# Mutating a nanobody against the SH2 domain of Ras and Rab interactor 1

A surface that mixes hydrophobic and charged groups poses two problems at once. A binder must cover the nonpolar side chains closely, yet supply a partner for each polar group that it cuts off from water. The site considered here, on the SH2 domain of human Ras and Rab interactor 1, is such a surface: leucine, valine and phenylalanine lie among arginines, histidines and serines, spread over helix, strands and loops.

Target sequence: WLQLQANAAAALHMLRTEPPGTFLVRKSNTRQCQALCMRLPEASGPSFVSSHYILESPGGVSLEGSELMFPDLVQLICAYCHTRDILLLPLQLPR

Starting nanobody sequence: ELQLVESGGGLVQAGGSLTVSCAASGDISYVQLMGWSRQAPGKERELVAEIFRDGDILYADTVKGRFTISRDNAKNTLYLQMNSLKPEDTAMYYCAAEEAIDDLYIGHWGQGTQVTVSG

Folding the sequences together gives this model.
């Protein structure tokens, strides 16, 4: 799921053929952070992919707009496999 | 701002054919895919067909072999040729587009064009 070389267009293409909840993490084009991109269901609206910035601070990492804080990216991803918080649906780990 | 206007819907008998069109206006520089979705009364909206900027095409299984998506780049117009129409194809057909601008994904739907298949 770590795709640091993918831009936003490549992420859309990679995720479009995947089931809802499939995700990747890429490097932001315009910010000094990473972004979590997730495939959305058709019924949720006109957008096919969501994107949330992953913010780093001395206290850990978080999704922009969330109050939840995690020690590192791996623990953030694992937590969002089991909770929605600000996400439309839980993340689906690859297999 | 990107705008999508569908046309070409109507009433057609089962086994018939119909082509719907979608005219795109505004800045299309960031559009990465365009396609068609549909929604029948009492059902969820479903994907029908999509064409990516690089030319890759996806069809829903329910329309493969009967529907053909195509694009006229000179006119910025998307087409859906529908053949061997069935009553279950009756729905509002929406043109859809997804832009990718920097880190943002922006989806668009038109107002839709009604296709009614009698038979």
């Amino acid at each position: 799921w770590l795709q640091l070389q993918a831009n936003a267009a490549a992420a859309l293409h990679m995720l479009r053929t995947e089931p809802p909840g499939t995700f990747l993490v890429r490097k932001s084009n315009t910010r000094q952070c990473q972004a979590l991109c997730m495939r959305l269901p058709e019924a949720s609206g006109p957008s096919f992919v969501s994107s949330h910035y992953i913010l780093e601070s001395p206290g850990g990492v978080s999704l922009e707009g969330s109050e939840l804080m995690f020690p590192d990216l791996v623990q953030l991803i694992c937590a969002y496999c089991h909770t929605r918080d600000i996400l439309l649906l839980p993340l689906q780990l690859p297999r | 701002e990107l705008q999508l206007v569908e046309s070409g819907g109507g009433l057609v008998q089962a086994g018939g054919s119909l082509t719907v069109s979608c005219a795109a206006s505004g800045d299309i520089s960031y559009v990465q895919l365009m396609g068609w979705s549909r929604q029948a009364p009492g059902k969820e909206r479903e994907l029908v067909a999509e064409i990516f900027r690089d030319g890759d095409i996806l069809y829903a299984d329910t329309v493969k072999g009967r529907f053909t998506i195509s694009r006229d780049n000179a006119k910025n117009t998307l087409y859906l040729q529908m053949n061997s129409l069935k009553p279950e194809d009756t729905a509002m057909y929406y043109c859809a587009a997804e832009e990718a601008i920097d880190d943002l994904y922006i989806g668009h739907w038109g107002q839709g064009t009604q296709v009614t298949v009698s038979g």

All structures and binding outcomes here are computed predictions, and none comes from an experiment. Residues are numbered sequentially along each chain, without an antibody numbering scheme. Mutations are always in the nanobody, whose binding loops are CDR1, CDR2 and CDR3. Each variant is made from, and compared with, the best design so far, called the parent.

## 1. Position 58

The mutation is L to N at position 58 in CDR2, where the leucine rests against target T17. The variant outperforms the starting design in silico and becomes the parent.

N58 only grazes T17. Elsewhere, binder A100 reaches target A9, and binder Y105 and W109 gain hydrogen bonds to target S47 and G45, while binder D103 loses one to target S51. A polar residue may suit this peripheral position, though the local contact alone does not explain the gain.

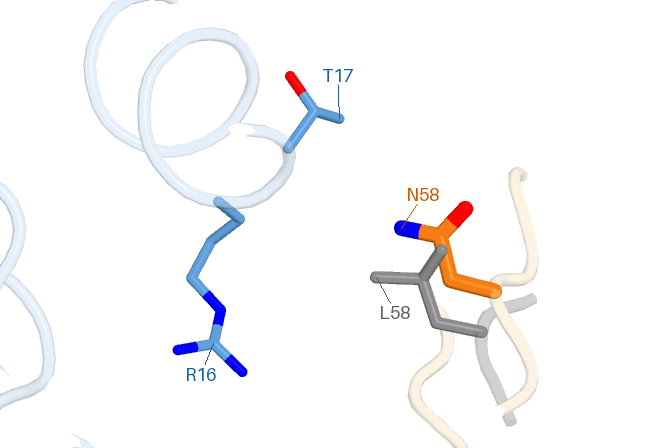
L to N at position 58 beside target R16 and T17, with the old side chain gray, the new one orange and target residues blue. These views use one predicted model apiece and draw its polar contacts as dashes; the text counts only contacts that most of the models share.

## 2. Positions 54 and 103

This variant combines D to M at position 54 in CDR2 with D to G at position 103 in CDR3. D54 hardly meets target H13, whereas D103 forms a salt bridge with target R26 and hydrogen bonds to target S28, T30, Y53 and the N29 backbone.

It ranks far worse than the parent, and no reliable complex is predicted. Glycine cannot supply that polar network, which is the likelier cause, although the two mutations are not separated.

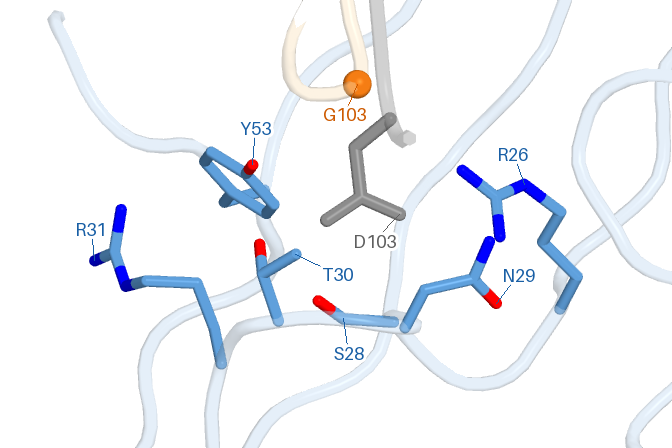
D to G at position 103, overlaid on the parent's pose, with target R26, S28, N29, T30 and Y53.

## 3. Positions 33 and 107

Here L to W at position 33 in CDR1 accompanies G to T at position 107 in CDR3. L33 lies against target L12, R16 and F48, and the G107 backbone hydrogen-bonds to target S47. The pair underperforms in silico and is dropped.

W33 retains R16 and F48 but loses L12, while T107 trades the S47 bond for one to the backbone of target P46. Added bulk at either position may displace the binder, since its D103 and W109 each lose a hydrogen bond too.

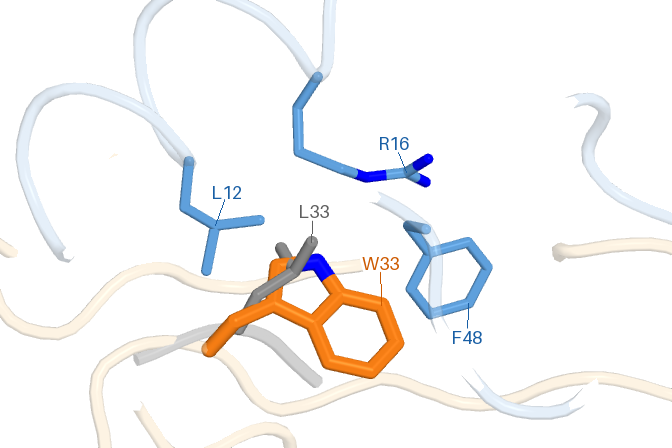
L to W at position 33, with target L12, R16 and F48.

## 4. Position 98

E to D at position 98 shortens a CDR3 side chain that touches target L12, S47 and F48 and hydrogen-bonds to the F48 backbone. The variant ranks worse, so E98 stays.

D98 touches only L12. Because the charge is unchanged, the probable cause is reach: aspartate is one methylene shorter and no longer meets the target loop.

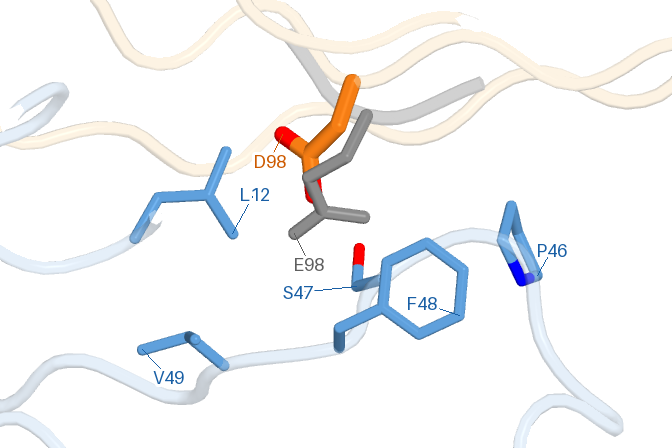
E to D at position 98, with target L12, S47 and F48.

## 5. Position 105

The mutation is Y to D at position 105 in CDR3. The tyrosine sits among target A8, L12, V49 and S51, hydrogen-bonding to the A8 backbone and, through its own backbone, to target S47.

In silico, this variant underperforms by a wide margin, and its placement on the target is uncertain. A small charged group is presumably a poor substitute for a ring in these largely nonpolar surroundings.

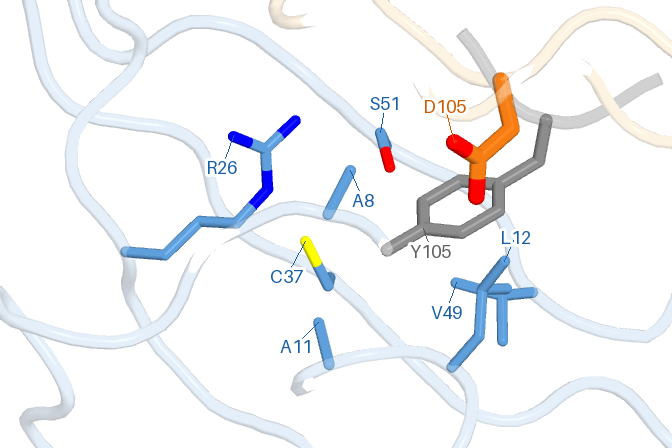
Y to D at position 105, with target A8, L12, V49 and S51.

## 6. Position 56

D to N at position 56 removes the charge from a CDR2 residue that touches and hydrogen-bonds to target H13. The result ranks worse than the parent.

N56 makes only glancing contact with H13, and several CDR3 contacts disappear as well. The two side chains are nearly the same size, which suggests that the carboxylate is the better partner for this histidine.

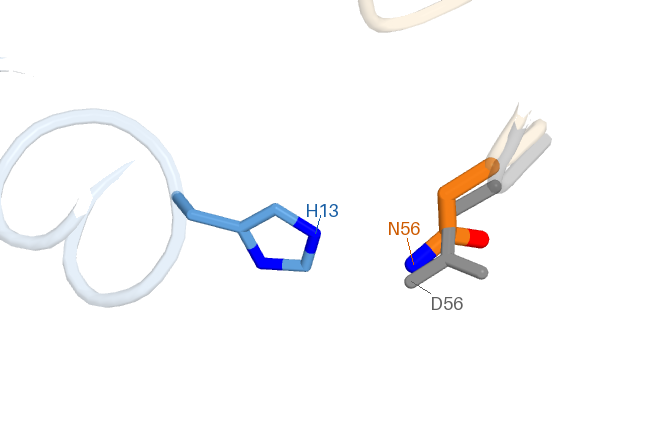
D to N at position 56, with target H13.

## 7. Positions 32 and 103

Q to W at position 32 in CDR1 is paired with D to Q at position 103. Q32 contacts target A9, and D103 holds the polar network around target R26. This variant ranks far worse and is set aside.

The prediction settles on no dependable arrangement. Glutamine can form hydrogen bonds but no salt bridge, and tryptophan may crowd the target helix, so either could be responsible.

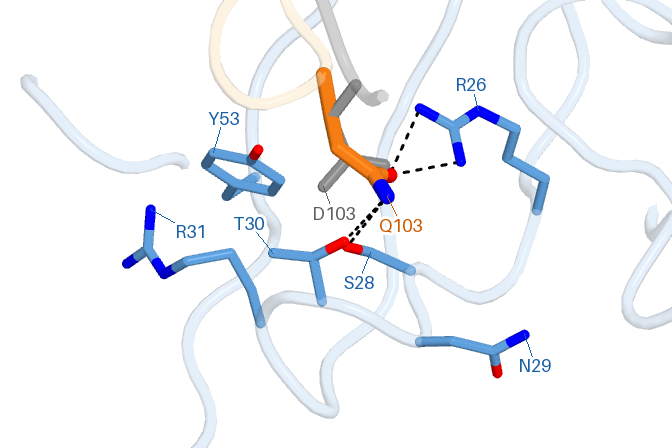
D to Q at position 103, with target R26, S28, N29, T30 and Y53.

## 8. Position 105

Y to M at position 105 replaces the ring lying between target A8, L12, V49 and S51 with a flexible nonpolar chain. The variant underperforms heavily in silico.

No trustworthy contacts can be read from the model. Together with the aspartate result, this suggests that hydrophobicity alone is insufficient and that the site prefers a broad, rigid ring.

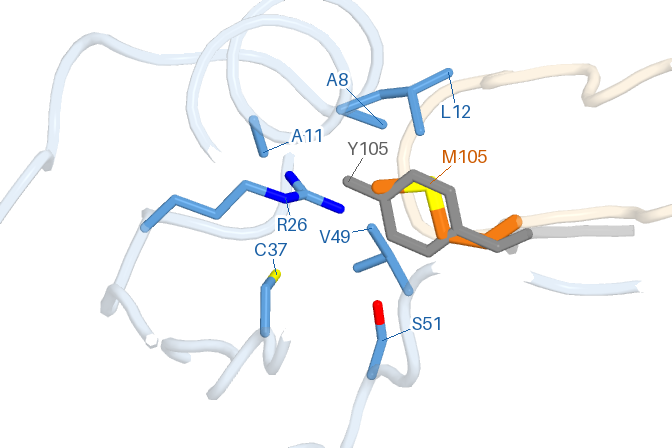
Y to M at position 105, with target A8, L12, V49 and S51.

## 9. Position 102

The mutation is D to I at position 102 in CDR3, where the aspartate leans on target T30. Against the parent, it ranks far worse, with no well-defined binding mode.

That modest contact does not explain so large an effect. The aspartate may help shape the loop that presents binder D103, a role for which branched, nonpolar isoleucine could be ill suited.

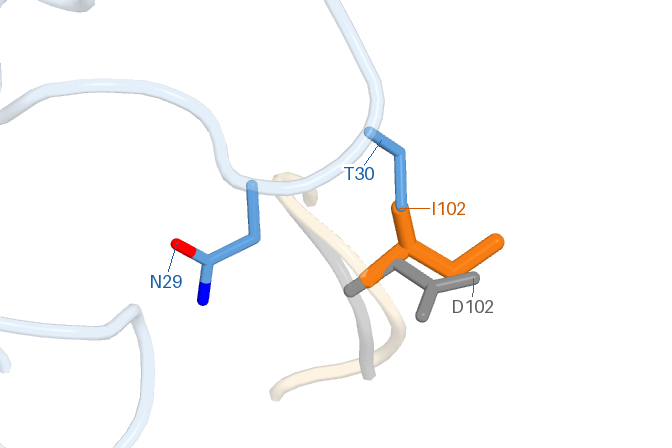
D to I at position 102, with target N29 and T30.

## 10. Positions 103 and 107

D to Q at position 103 now comes with G to Y at position 107. In the parent, D103 pairs with target R26, and the G107 backbone bonds to target S47. The combination ranks far worse and cannot be positioned with confidence.

Every variant lacking D103 has fared badly, which points to a need for its charge. Each also carries a second mutation, however, and here a large ring in place of glycine could itself disturb the loop.

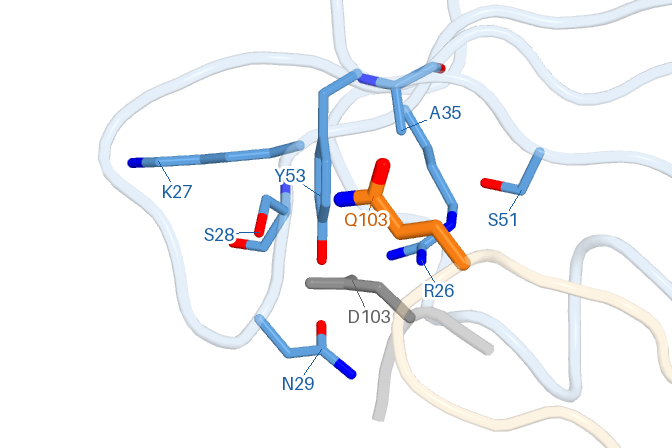
D to Q at position 103, overlaid on the parent's pose, with target R26, S28, S51 and Y53.

## 11. Position 100

A to Y at position 100 enlarges a CDR3 residue that sits against target A8 and A9. The variant greatly underperforms the parent in silico.

The modelled complex is too uncertain to interpret. Alanine facing two alanines implies a close approach to the helix, probably leaving no room for tyrosine.

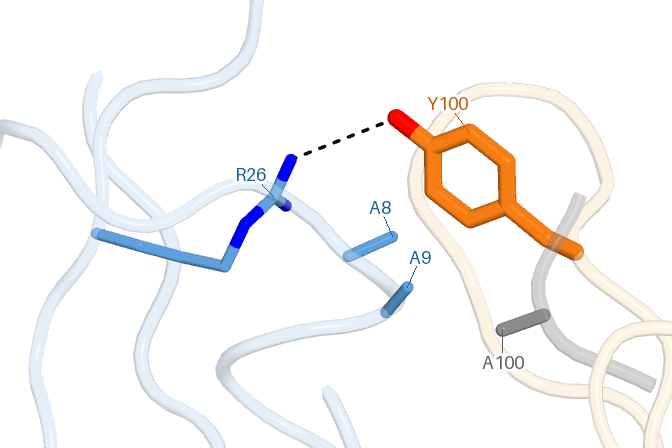
A to Y at position 100, with target A8, A9 and R26.

## 12. Positions 32 and 107

This variant has Q to W at position 32, which touches target A9, and G to W at position 107, whose backbone bonds to target S47. It ranks far worse, and the parent is retained.

No convincing pose emerges. Steric crowding is plausible, as every enlargement at either position has accompanied a poorer rank, but neither has been tested alone.

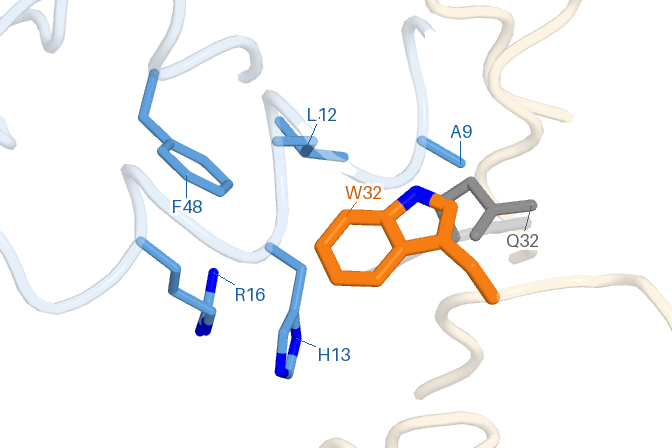
Q to W at position 32, with target A9, L12, H13, R16 and F48.

## 13. Position 98

E to I at position 98 replaces the glutamate that contacts target L12, S47 and F48 and bonds to the F48 backbone. The variant ranks better and becomes the parent, carrying N58 and I98.

Isoleucine touches the same target residues without the hydrogen bond. Covering this patch therefore seems to matter more than bonding to it. The shorter aspartate leaves part of it uncovered, while isoleucine covers it without the cost of burying a charge.

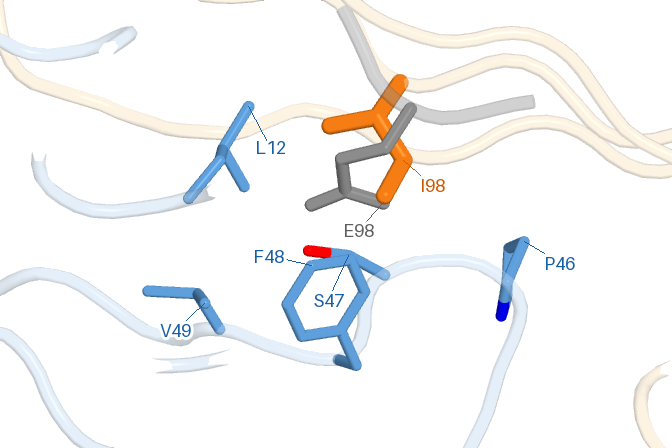
E to I at position 98, with target L12, S47 and F48.

## 14. Positions 98 and 105

I to Q at position 98 is combined with Y to F at position 105. I98 covers target L12, S47 and F48, while Y105 lies among target A8, L12, V49 and S51 and bonds to the A8 backbone. The pair underperforms in silico and is not kept.

Q98 loses S47 but hydrogen-bonds to the backbone of target P46. F105 gives up the A8 bond and adds contacts with target A11 and C37. The penalty could reflect either renewed polarity at position 98 or the missing hydroxyl.

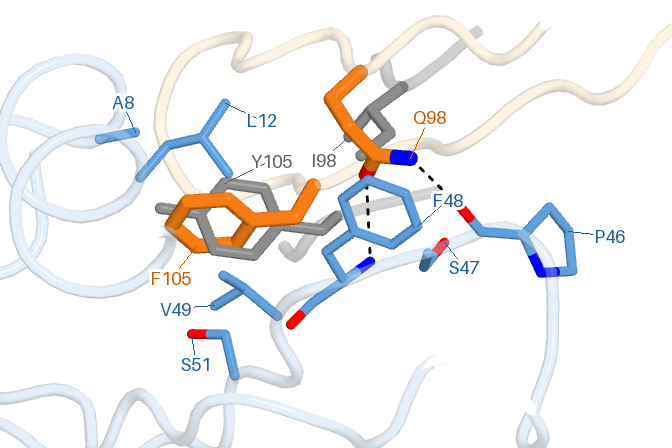
Y to F at position 105 and I to Q at position 98, with target A8, L12, P46, F48 and V49.

## 15. Positions 56 and 104

The mutations are D to E at position 56 and L to S at position 104. D56 touches target H13, and L104, in CDR3, lies across target S51 and Y53. The variant ranks far worse than the parent.

E56 forms a hydrogen bond to H13, but S104 has no persistent contact with the target. Lost leucine packing is thus the more likely cause, though an effect of the longer acid cannot be excluded.

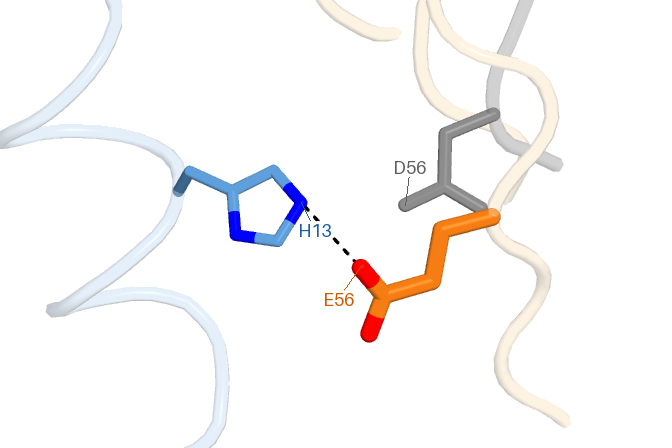
D to E at position 56, with target H13.

## 16. Positions 33 and 105

L to Q at position 33 accompanies Y to F at position 105. In this parent, L33 touches only target F48, and Y105 retains its nonpolar contacts and its bond to the target A8 backbone. The variant outperforms the parent in silico by a large margin, and both mutations are carried forward.

Q33 merely brushes target R16 and F48. F105 contacts target A8, A11, L12, C37 and V49, and its backbone hydrogen-bonds to target S51. Without the hydroxyl, the ring may fit the pocket better, and glutamine may suit a position that is little buried. Neither mutation is isolated, but the result makes Q98 the likelier liability in variant 14.

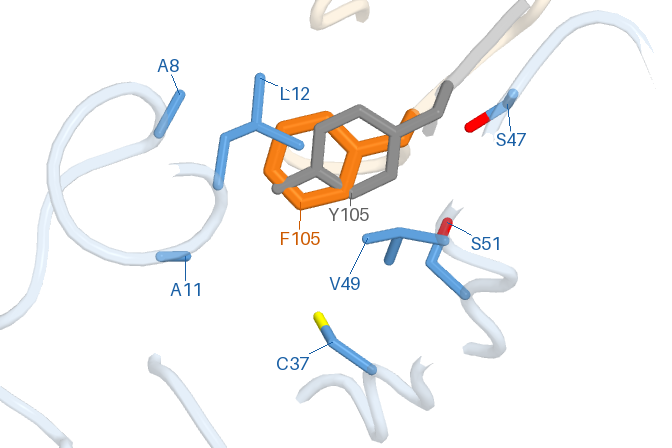
Y to F at position 105, with target A8, A11, L12, C37, V49 and S51.

## 17. Position 104

L to Y at position 104 changes a side chain that now rests on target S51, H52 and Y53. The variant ranks far worse, so leucine stays.

Despite its size, Y104 keeps no stable hold on the target, and binder D102 loses a backbone hydrogen bond to target S28. Since serine also loses contact, this surface appears to favor a medium-sized aliphatic residue.

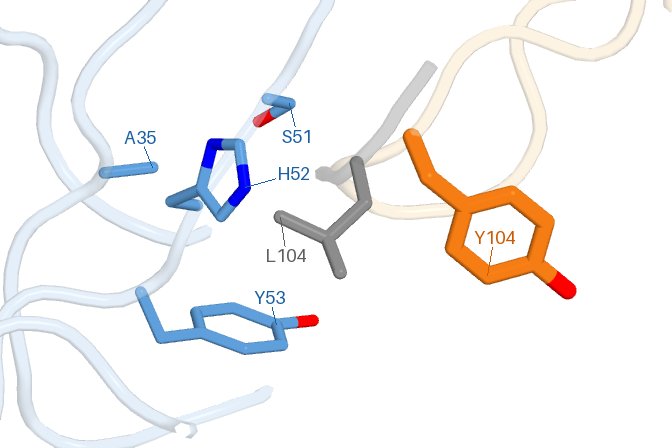
L to Y at position 104, with target A35, S51, H52 and Y53.

## The best design and what the target favors

Variant 16 is the best overall and ranks far better than the start, with a confidently predicted interface. It carries L to Q at position 33, L to N at position 58, E to I at position 98 and Y to F at position 105.

Final sequence: ELQLVESGGGLVQAGGSLTVSCAASGDISYVQQMGWSRQAPGKERELVAEIFRDGDINYADTVKGRFTISRDNAKNTLYLQMNSLKPEDTAMYYCAAIEAIDDLFIGHWGQGTQVTVSG

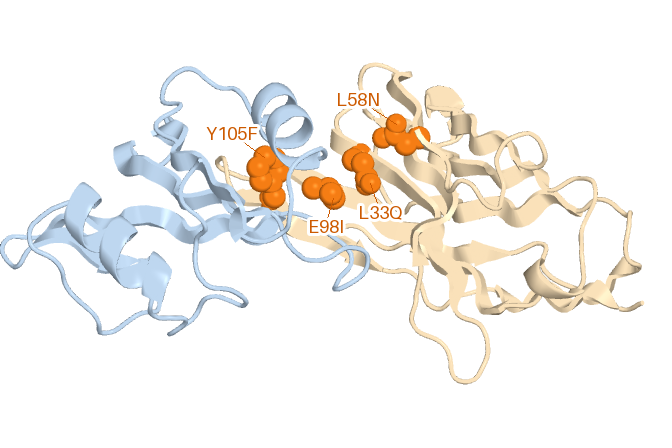
The whole final complex, with the target pale blue, the binder pale orange and side chains that differ from the start as orange spheres.

CDR3 carries most of the modelled interface. On its polar side, the predictions favor aspartate at binder position 103, facing target R26, S28 and N29, with another aspartate at 102. On its nonpolar side, they favor isoleucine at 98 against target S47 and F48, leucine at 104 across target S51 to Y53, and an aromatic ring at 105 between helix and strands, phenylalanine in the best design.

Around this core, binder E50 pairs with target R16, binder F52 covers target H13, R16 and F48, and binder D54 and D56 meet target H13. Framework residue W109 rests on target G45 and P46, while binder positions 33 and 58 accept polar amides.

The predictions disfavor removing the acids at binder positions 56, 102 and probably 103, shortening 98 to aspartate, replacing the ring at 105 with a chain, and placing tyrosine at 100 or 104. Paired mutations also argue, less directly, against serine at 104 and added bulk at 32, 33 and 107.